# Shaping an antibody interface against TsaE

The target is the tRNA threonylcarbamoyladenosine biosynthesis protein TsaE from a Dehalococcoidia bacterium: MTHTRVEFISRSPEDTQTFGKRMGQMAKANDIFLLTGPLGAGKTCLTQGIVWGLGCHEYARSPTFIIATIYQGRLPIYHLDLFRIESSLELLDIGVEEYLEGEGVCIIEWADRTNDLFPLDSIKINLEHTRNRTHRKITIIAPDTSSGNLLRDLVSGF

The starting antibody Fv is: VH: EVQLVQSGAEVKKPGSSVKVSCKASGGTFRLLIINWVRQAPGQGLEWMGGILPLFGSTNYAQKFQGRVTITADESTSTAYMELSSLRSEDTAVYFCARPSIGAPTYLDIWGQGTMVTVSS VL: QSVLTQPPSASGTPGLRVTISCSGSSSNTGLIFGNWYQHLPGTAPKLLIHSNSKRPSGVPDRFSGSKSGTSASLAISGLQSEDEADYYCAAVESGSNSWVFGGGTKLTVL

This is the structural model for those sequences.
């Protein structure tokens, strides 16, 4: 399986949410979004966009202290935060496999804590600070499928 | 395998408090989400709240906000539900239950229930 | 606050099929449906169906679940006298992780 890599600069939290909304509108059952980046890089902001794009109008909050929050859009949305999870064994104890094998959409913040448990066809999204305080560099790596091609189209205009 | 064992039946007066325990065995206690559900006589099941012991993070049903306190003790693998300002309509069987391992969308393991009777 | 609506009672004849419905008070965008519990008085509730249609180990295949839009259904085929119980649908509220139970359906086997 080959992968498509796309980069763009988000200039504001609104840009990040707008891109997230486009991703959510195109999301399919069993899609897995793996979000990485330092604290404050916009992972929850992007998550908010994806949740809105899936048709859920709820306010998204980081589930750092509850590990998981569930939203209902046109598909179930499993929003996980792995910041406080220290090992693959703890992920297995939580039962992360059931989320990954479900019929909903998974959005996993801090996914780089134990990357080896996630499917190779997961959509990886890295957010980085830039020298401009309001800008973020967003890098997306997705399977080189029709979804990967759609991601290229979605970043056009940013 | 996870098992949940609850404390015994209690008889309480109106205006007092009750604290029901739920001891877990098996699994990693700090990662279990322990929920509390009650059933009053002739009534349906009613969710009261839950706790994730790892952080002590609680989630309470609006109806019970301000009267219910859910806590957890990692050293004894025991969760507690305390209900204050008891009324006769709080007479019920109280259950602890957890979702499936890692999936908070269904309650697969239940305690045996604790009867709490509130009468003068 | 979300409400799950079930008929308060249902009846069926041994050997035949009965269906119990459950619907949300709004569109399916506010609730995550798909789990069902059997409750016999004096015992703990027992999970029958999760994830809309999946049976846990030990649940007979005559119990089946389905979901369509804002409604969920529990079907019991080959009805037996021991199926006389209360049946609850349940959901998790979007965003809050709060649990909602239906009002329950008392099933009588005639």
């Amino acid at each position: 399986m080959t992968h498509t890599r796309v980069e763009f600069i988000s200039r504001s939290p609104e840009d990040t949410q707008t891109f997230g909304k486009r991703m959510g509108q195109m999301a399919k059952a069993n899609d897995i979004f793996l979000l990485t980046g330092p604290l404050g890089a916009g992972k929850t902001c992007l998550t908010q966009g994806i949740v809105w794009g899936l048709g859920c109008h709820e306010y998204a909050r980081s589930p750092t202290f509850i590990i998981a929050t569930i939203y209902q859009g046109r598909l179930p949305i499993y929003h996980l935060d792995l910041f406080r999870i220290e090992s693959s064994l703890e992920l297995l104890d939580i039962g992360v496999e059931e989320y990954l094998e479900g019929e909903g959409v998974c959005i996993i913040e801090w996914a780089d804590r134990t990357n080896d448990l996630f499917p190779l066809d997961s959509i990886k999204i890295n957010l980085e600070h830039t020298r401009n305080r309001t800008h973020r560099k967003i890098t997306i790596i997705a399977p080189d499928t029709s979804s990967g091609n759609l991601l290229r189209d979605l970043v056009s205009g940013f | 395998e996870v098992q949940l064992v609850q404390s015994g039946a209690e008889v309480k007066k109106p205006g007092s408090s009750v604290k029901v325990s739920c001891k877990a065995s098996g699994g990693t206690f700090r990662l279990l989400i322990i929920n509390w559900v009650r059933q009053a006589p002739g009534q349906g099941l009613e969710w009261m709240g839950g706790i994730l012991p790892l952080f002590g993070s609680t989630n309470y049903a609006q109806k019970f906000q301000g009267r219910v306190t859910i806590t957890a003790d990692e050293s004894t693998s025991t969760a507690y539900m305390e209900l204050s300002s008891l009324r006769s309509e709080d007479t019920a069987v109280y259950f602890c239950a957890r979702p499936s391992i890692g999936a908070p969308t269904y309650l697969d393991i239940w305690g045996q229930g604790t009867m709490v009777t509130v009468s003068s | 606050q979300s409400v799950l609506t079930q008929p308060p009672s249902a009846s069926g004849t041994p050997g035949l099929r009965v269906t119990i419905s459950c619907s949300g008070s709004s569109s399916n965008t506010g609730l995550i449906f798909g789990n069902w519990y059997q409750h016999l008085p004096g015992t703990a509730p027992k999970l029958l169906i999760h994830s809309n249609s999946k049976r846990p180990s030990g649940v007979p295949d005559r119990f089946s679940g389905s979901k369509s839009g804002t409604s969920a259904s529990l079907a019991i085929s080959g009805l037996q006298s021991e199926d006389e119980a209360d049946y609850y649908c349940a959901a998790v509220e979007s965003g809050s992780n709060s649990w909602v139970f239906g009002g329950g359906t008392k099933l009588t086997v005639l």

The site spans a loop around F65 and I66, strands bearing I70, Q72 and Y78, and an acidic helical stretch from E90 to E101. Binder residues carry H: (heavy chain) or L: (light chain), target residues have no prefix, and numbering is sequential along each chain. All structures and outcomes here are a model's predictions, plausible but untested by experiment.

## Step 1. H:S57F

Problem: What does the aromatic substitution H:S57F do in CDR-H2?

Solution: It is predicted to be harmless, but is not kept. Serine's hydrogen bond to the F65 backbone gives way to packing against F65 and I66, perhaps an even trade.

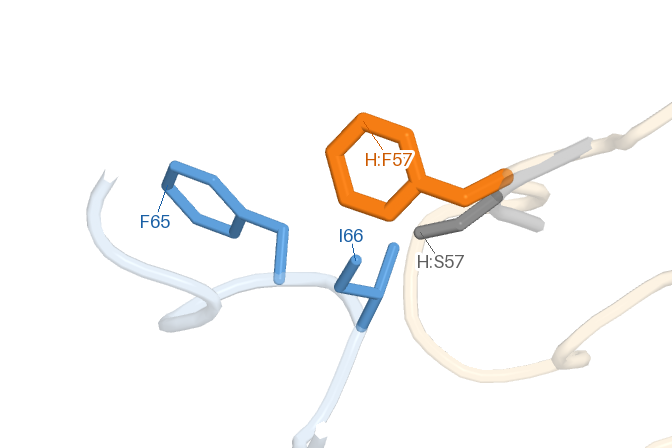
H:S57F beside F65 and I66, with the old side chain gray, the new one orange and target residues blue. Throughout, dashed lines are the polar contacts of just the one model drawn; only those that persist from model to model count as bonds in the text.

## Step 2. L:I32V

Problem: Does trimming one carbon from CDR-L1 with L:I32V matter?

Solution: It is expected to enhance affinity and enters the working design. Valine retains isoleucine's contacts with I70 and Q72, while neighboring L:F33 now rests on I70, P76 and Y78. The smaller side chain may give that ring room to settle.

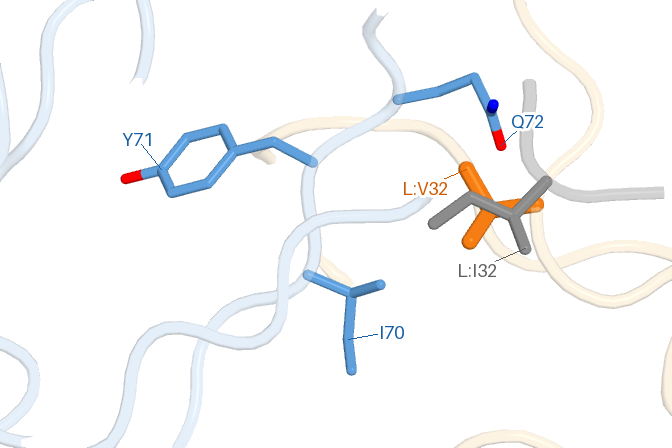
L:I32V with I70, Y71 and Q72.

## Step 3. L:E93P

Problem: What if L:E93P stiffens CDR-L3?

Solution: The variant is predicted to bind more weakly and is dropped. Both residues merely graze I70, but L:N97 loses its hydrogen bonds to the A68 and I70 backbone. Proline may bend the loop away from that strand.

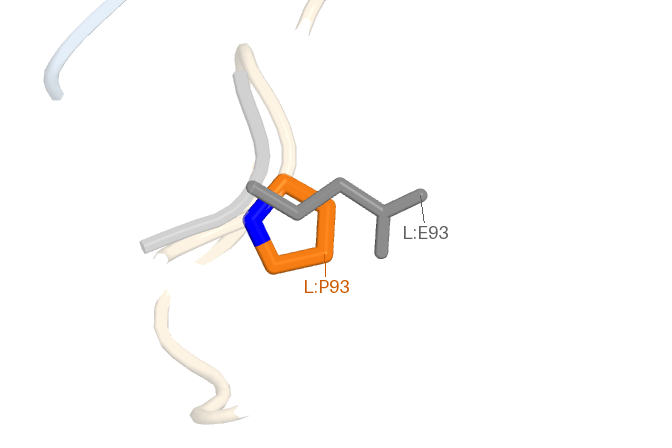
L:E93P, with no target residue near enough to draw.

## Step 4. H:F55Y

Problem: How does CDR-H2 take the extra hydroxyl of H:F55Y?

Solution: The result is inferior by the score, so phenylalanine stays. Tyrosine keeps the packing on F65 and R84 and reaches T64, hydrogen bonding to its backbone. However, L:F33 leaves I70, P76 and Y78, a distant loss that may outweigh the gain.

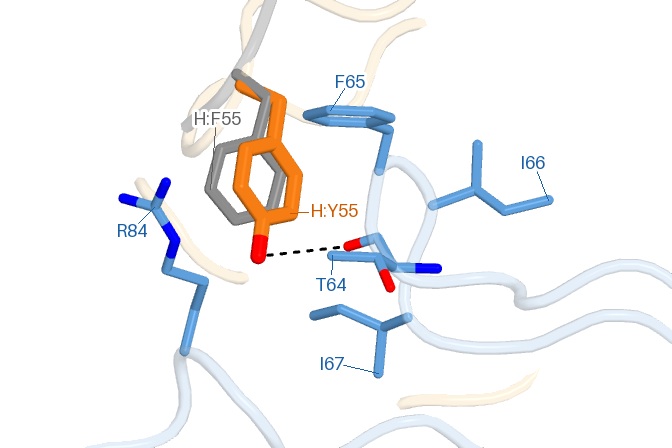
H:F55Y among T64, F65 and R84.

## Step 5. H:L31Y

Problem: What follows from placing a ring in CDR-H1 with H:L31Y?

Solution: Predicted binding is about the same, and the working design is unchanged. Tyrosine covers E90, D93 and I94 as leucine does, finding no new partner. The salt bridge from H:R30 to E90 disappears at little apparent cost.

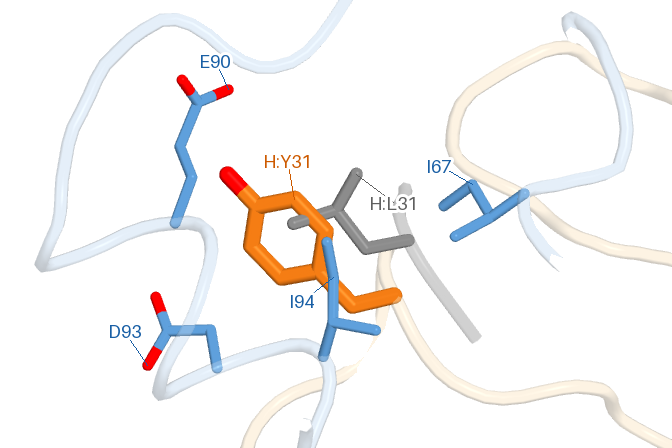
H:L31Y facing E90, D93 and I94.

## Step 6. L:S94Q

Problem: How does the longer polar side chain of L:S94Q fare in CDR-L3?

Solution: It is expected to reduce affinity sharply and is discarded. Glutamine keeps the Y71 contact and the bond to the Q72 backbone, but packs against E58 instead of Q72. Elsewhere, H:P104 loses Y99, and L:F33 loses I70 and P76. The added bulk may unsettle the neighboring loops.

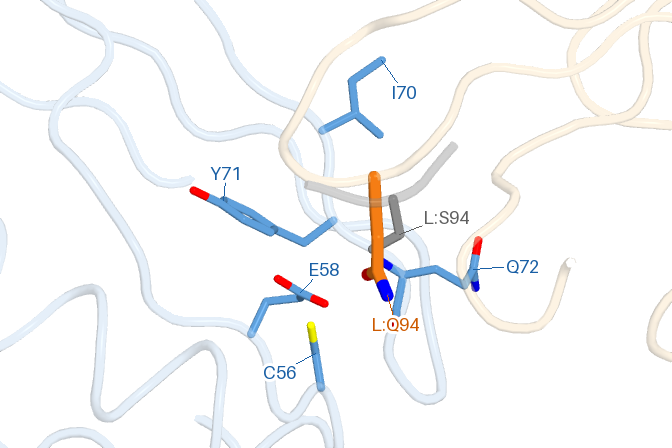
L:S94Q near E58, Y71 and Q72.

## Step 7. H:F55Y, H:A103N, L:F33W, L:G95D

Problem: What happens when H:F55Y (CDR-H2), H:A103N (CDR-H3), L:F33W (CDR-L1) and L:G95D (CDR-L3) arrive together?

Solution: The set is predicted to be very harmful, and none is kept. The antibody shifts on the target. L:W33 loses phenylalanine's hold on I70, P76 and Y78, and L:D95 exchanges a backbone bond with I70 for a salt bridge to R61. H:Y55 adds contact with T64, while H:N103, like alanine, hardly engages. No single substitution can be blamed.

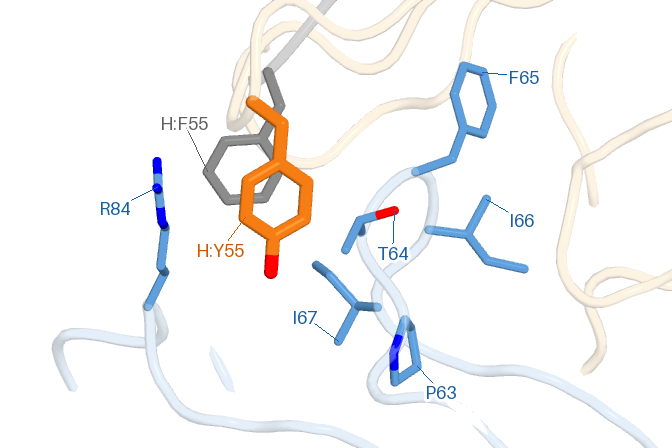
H:F55Y beside the P63 to I67 loop and R84.

## Step 8. H:L31Y, H:I101G, H:A103L, L:W99L

Problem: And what of H:L31Y (CDR-H1), H:I101G and H:A103L (CDR-H3), and L:W99L (CDR-L3) combined?

Solution: This variant is predicted to bind more tightly and becomes the working design. H:L103 lies against Y78, E98 and Y99, where alanine makes little contact. H:G101 gives up isoleucine's packing on G95 and E98, while the H:G102 backbone gains hydrogen bonds to E98 and Y99. H:Y31 keeps leucine's partners, and neither L:W99 nor L:L99 steadily meets the target. A better-seated CDR-H3 is a plausible cause, though its substitutions are not tested separately.

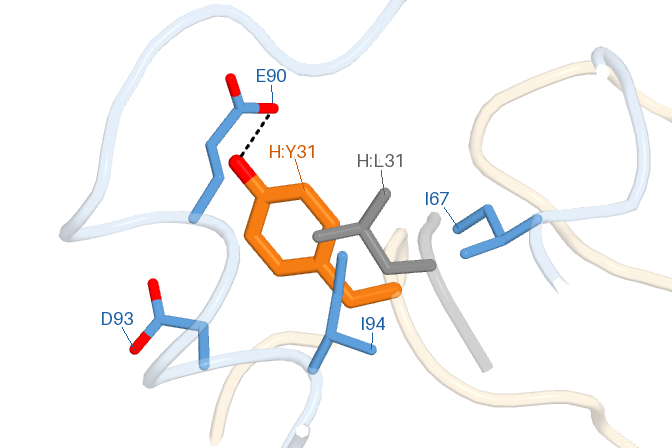
H:L31Y with I67, E90, D93 and I94.

## Step 9. H:S57L

Problem: What does an aliphatic substitution, H:S57L, do in CDR-H2?

Solution: Much weaker binding is predicted, so serine remains. Leucine trades the bond to the F65 backbone for contact with I66. Phenylalanine loses that bond harmlessly in step 1, so its loss cannot be the whole explanation. Perhaps the ring compensates by covering F65, which leucine does not.

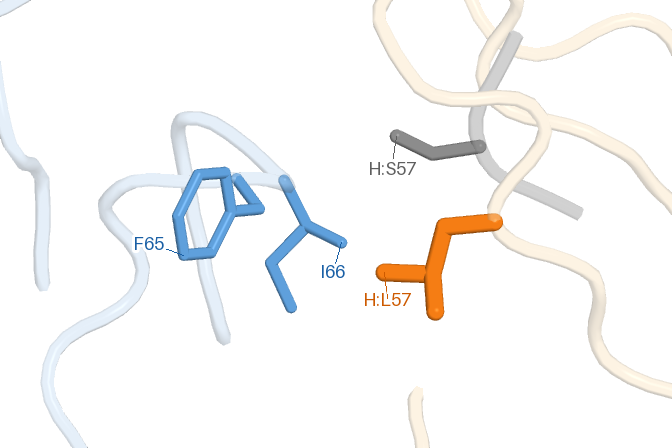
H:S57L next to F65 and I66.

## Step 10. H:L103D

Problem: How does the site respond when H:L103D puts a charge in CDR-H3?

Solution: The variant is far inferior by the score and is set aside. Aspartate still meets E98 and Y99 but loses Y78, and its carboxylate sits close to that of E98. Repulsion and lost hydrophobic packing probably both contribute.

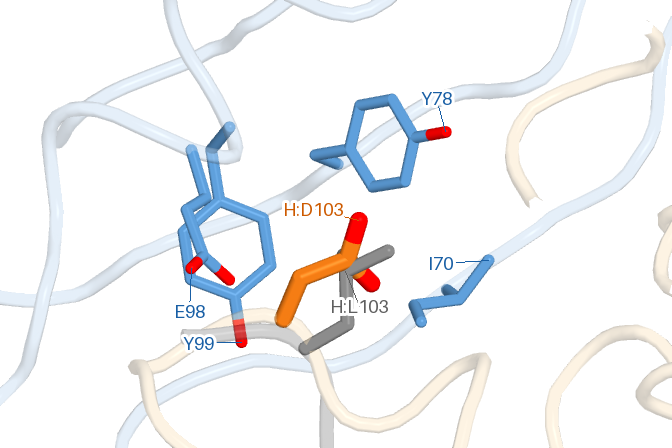
H:L103D among I70, Y78, E98 and Y99.

## Step 11. H:T28I, H:L54S, H:S57A, H:L103P

Problem: What comes of joining H:T28I (CDR-H1), H:L54S and H:S57A (CDR-H2), and H:L103P (CDR-H3)?

Solution: Together they are expected to reduce affinity, and the working design stands. H:I28 gains packing on D93, but H:S54 loses a faint contact with I67, H:A57 lacks the bond to the F65 backbone, and H:P103 holds E98 and Y99 without reaching Y78. The last two losses are plausible causes, but cannot be separated.

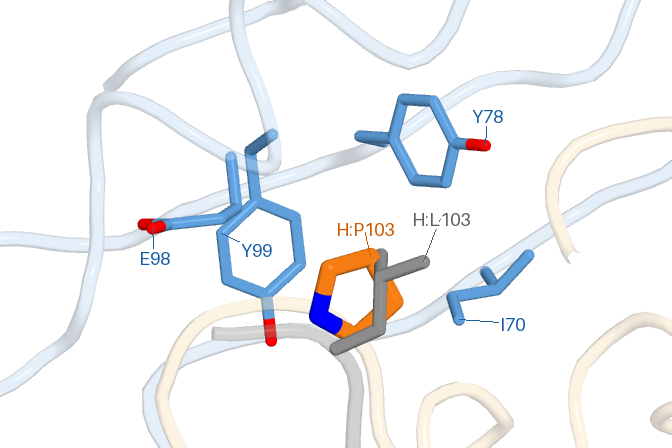
H:L103P with I70, Y78, E98 and Y99.

## Step 12. L:S51N

Problem: Does L:S51N in CDR-L2 make a difference?

Solution: It is neutral by the score and is not adopted. Serine has no lasting target contact and asparagine only brushes G102, so the position seems peripheral.

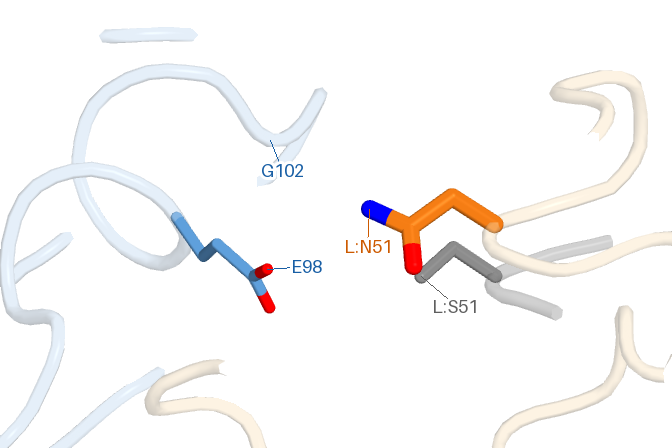
L:S51N near E98 and G102.

## Step 13. H:F55G, H:G101Q, L:G95N, L:N97G

Problem: What if glycines are redistributed through H:F55G (CDR-H2), H:G101Q (CDR-H3), and L:G95N and L:N97G (CDR-L3)?

Solution: The combination is predicted to bind far more weakly and is rejected. The binding orientation changes, and H:G55 forfeits the ring's packing on F65, I67 and R84. Both light-chain positions lose their bonds to the backbone of the A68 to I70 strand, with L:N95 bonding to the Y59 backbone instead. H:Q101 stays as marginal as glycine. Losing several anchors at once probably explains the drop.

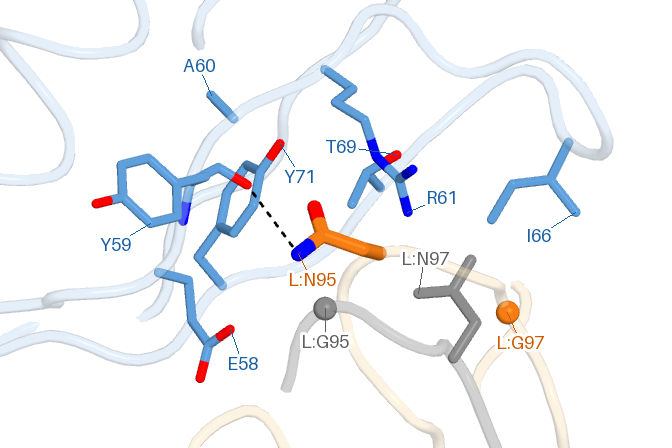
L:G95N and L:N97G near Y59, I66, T69 and Y71.

## Step 14. H:L32R

Problem: What does a positive charge in CDR-H1, from H:L32R, bring?

Solution: It is predicted to be helpful and is carried forward. Leucine scarcely reaches I94, whereas arginine hydrogen bonds to the backbone of D93 and I94. Its length and donor groups suit backbone carbonyls, and the acidic surroundings may favor its charge.

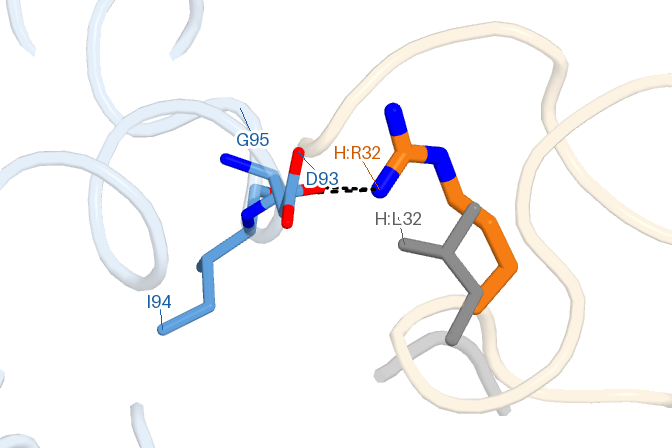
H:L32R beside D93, I94 and G95.

## Step 15. H:L52H

Problem: How does the polar ring of H:L52H fare in CDR-H2?

Solution: It is predicted to be harmless, though leucine is retained. Histidine keeps the contact with I66 and loses I67, suggesting some tolerance here.

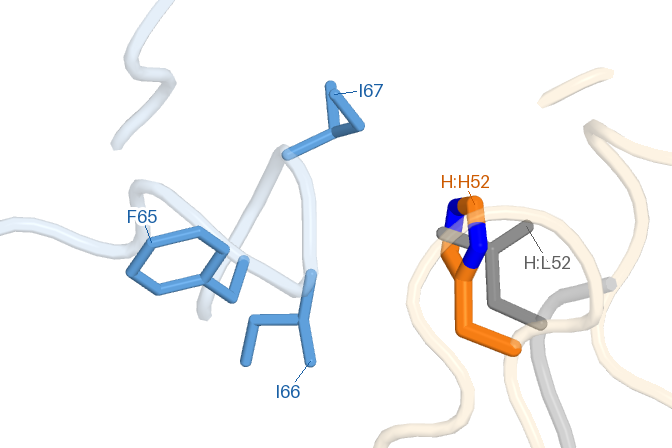
H:L52H with F65, I66 and I67.

## The resulting design

The best design carries H:L31Y, H:L32R, H:I101G, H:A103L, L:I32V and L:W99L. It is predicted to bind far more tightly than the start, with a confidently modelled interface.

Its sequence is: VH: EVQLVQSGAEVKKPGSSVKVSCKASGGTFRYRIINWVRQAPGQGLEWMGGILPLFGSTNYAQKFQGRVTITADESTSTAYMELSSLRSEDTAVYFCARPSGGLPTYLDIWGQGTMVTVSS VL: QSVLTQPPSASGTPGLRVTISCSGSSSNTGLVFGNWYQHLPGTAPKLLIHSNSKRPSGVPDRFSGSKSGTSASLAISGLQSEDEADYYCAAVESGSNSLVFGGGTKLTVL

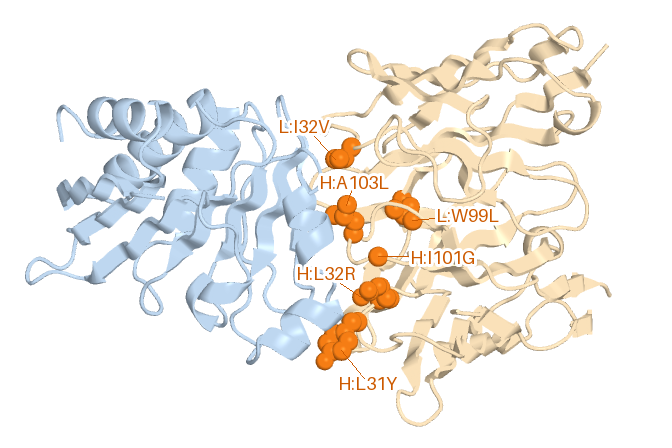
The final complex, with the target pale blue, the binder pale orange and substituted side chains as orange spheres.

## What TsaE asks of a binder

The predictions favor hydrophobic cover over I70, P76, Y78 and Y99, supplied by compact L:V32, aromatic L:F33, H:L103 and H:P104. Along the A68 to Q72 strand, they favor small hydrogen-bonding residues: L:S94, L:G95 and L:N97. The F65 loop suits the plain ring of H:F55 and the hydroxyl of H:S57. The acidic stretch suits hydrogen-bond donors, namely H:R32, H:Y106 and the CDR-H3 backbone.

They disfavor a negative charge beside E98, leucine replacing H:S57, tyrosine replacing H:F55, and proline or extra bulk where CDR-L3 meets the strand. A new contact is best weighed against what the other loops lose.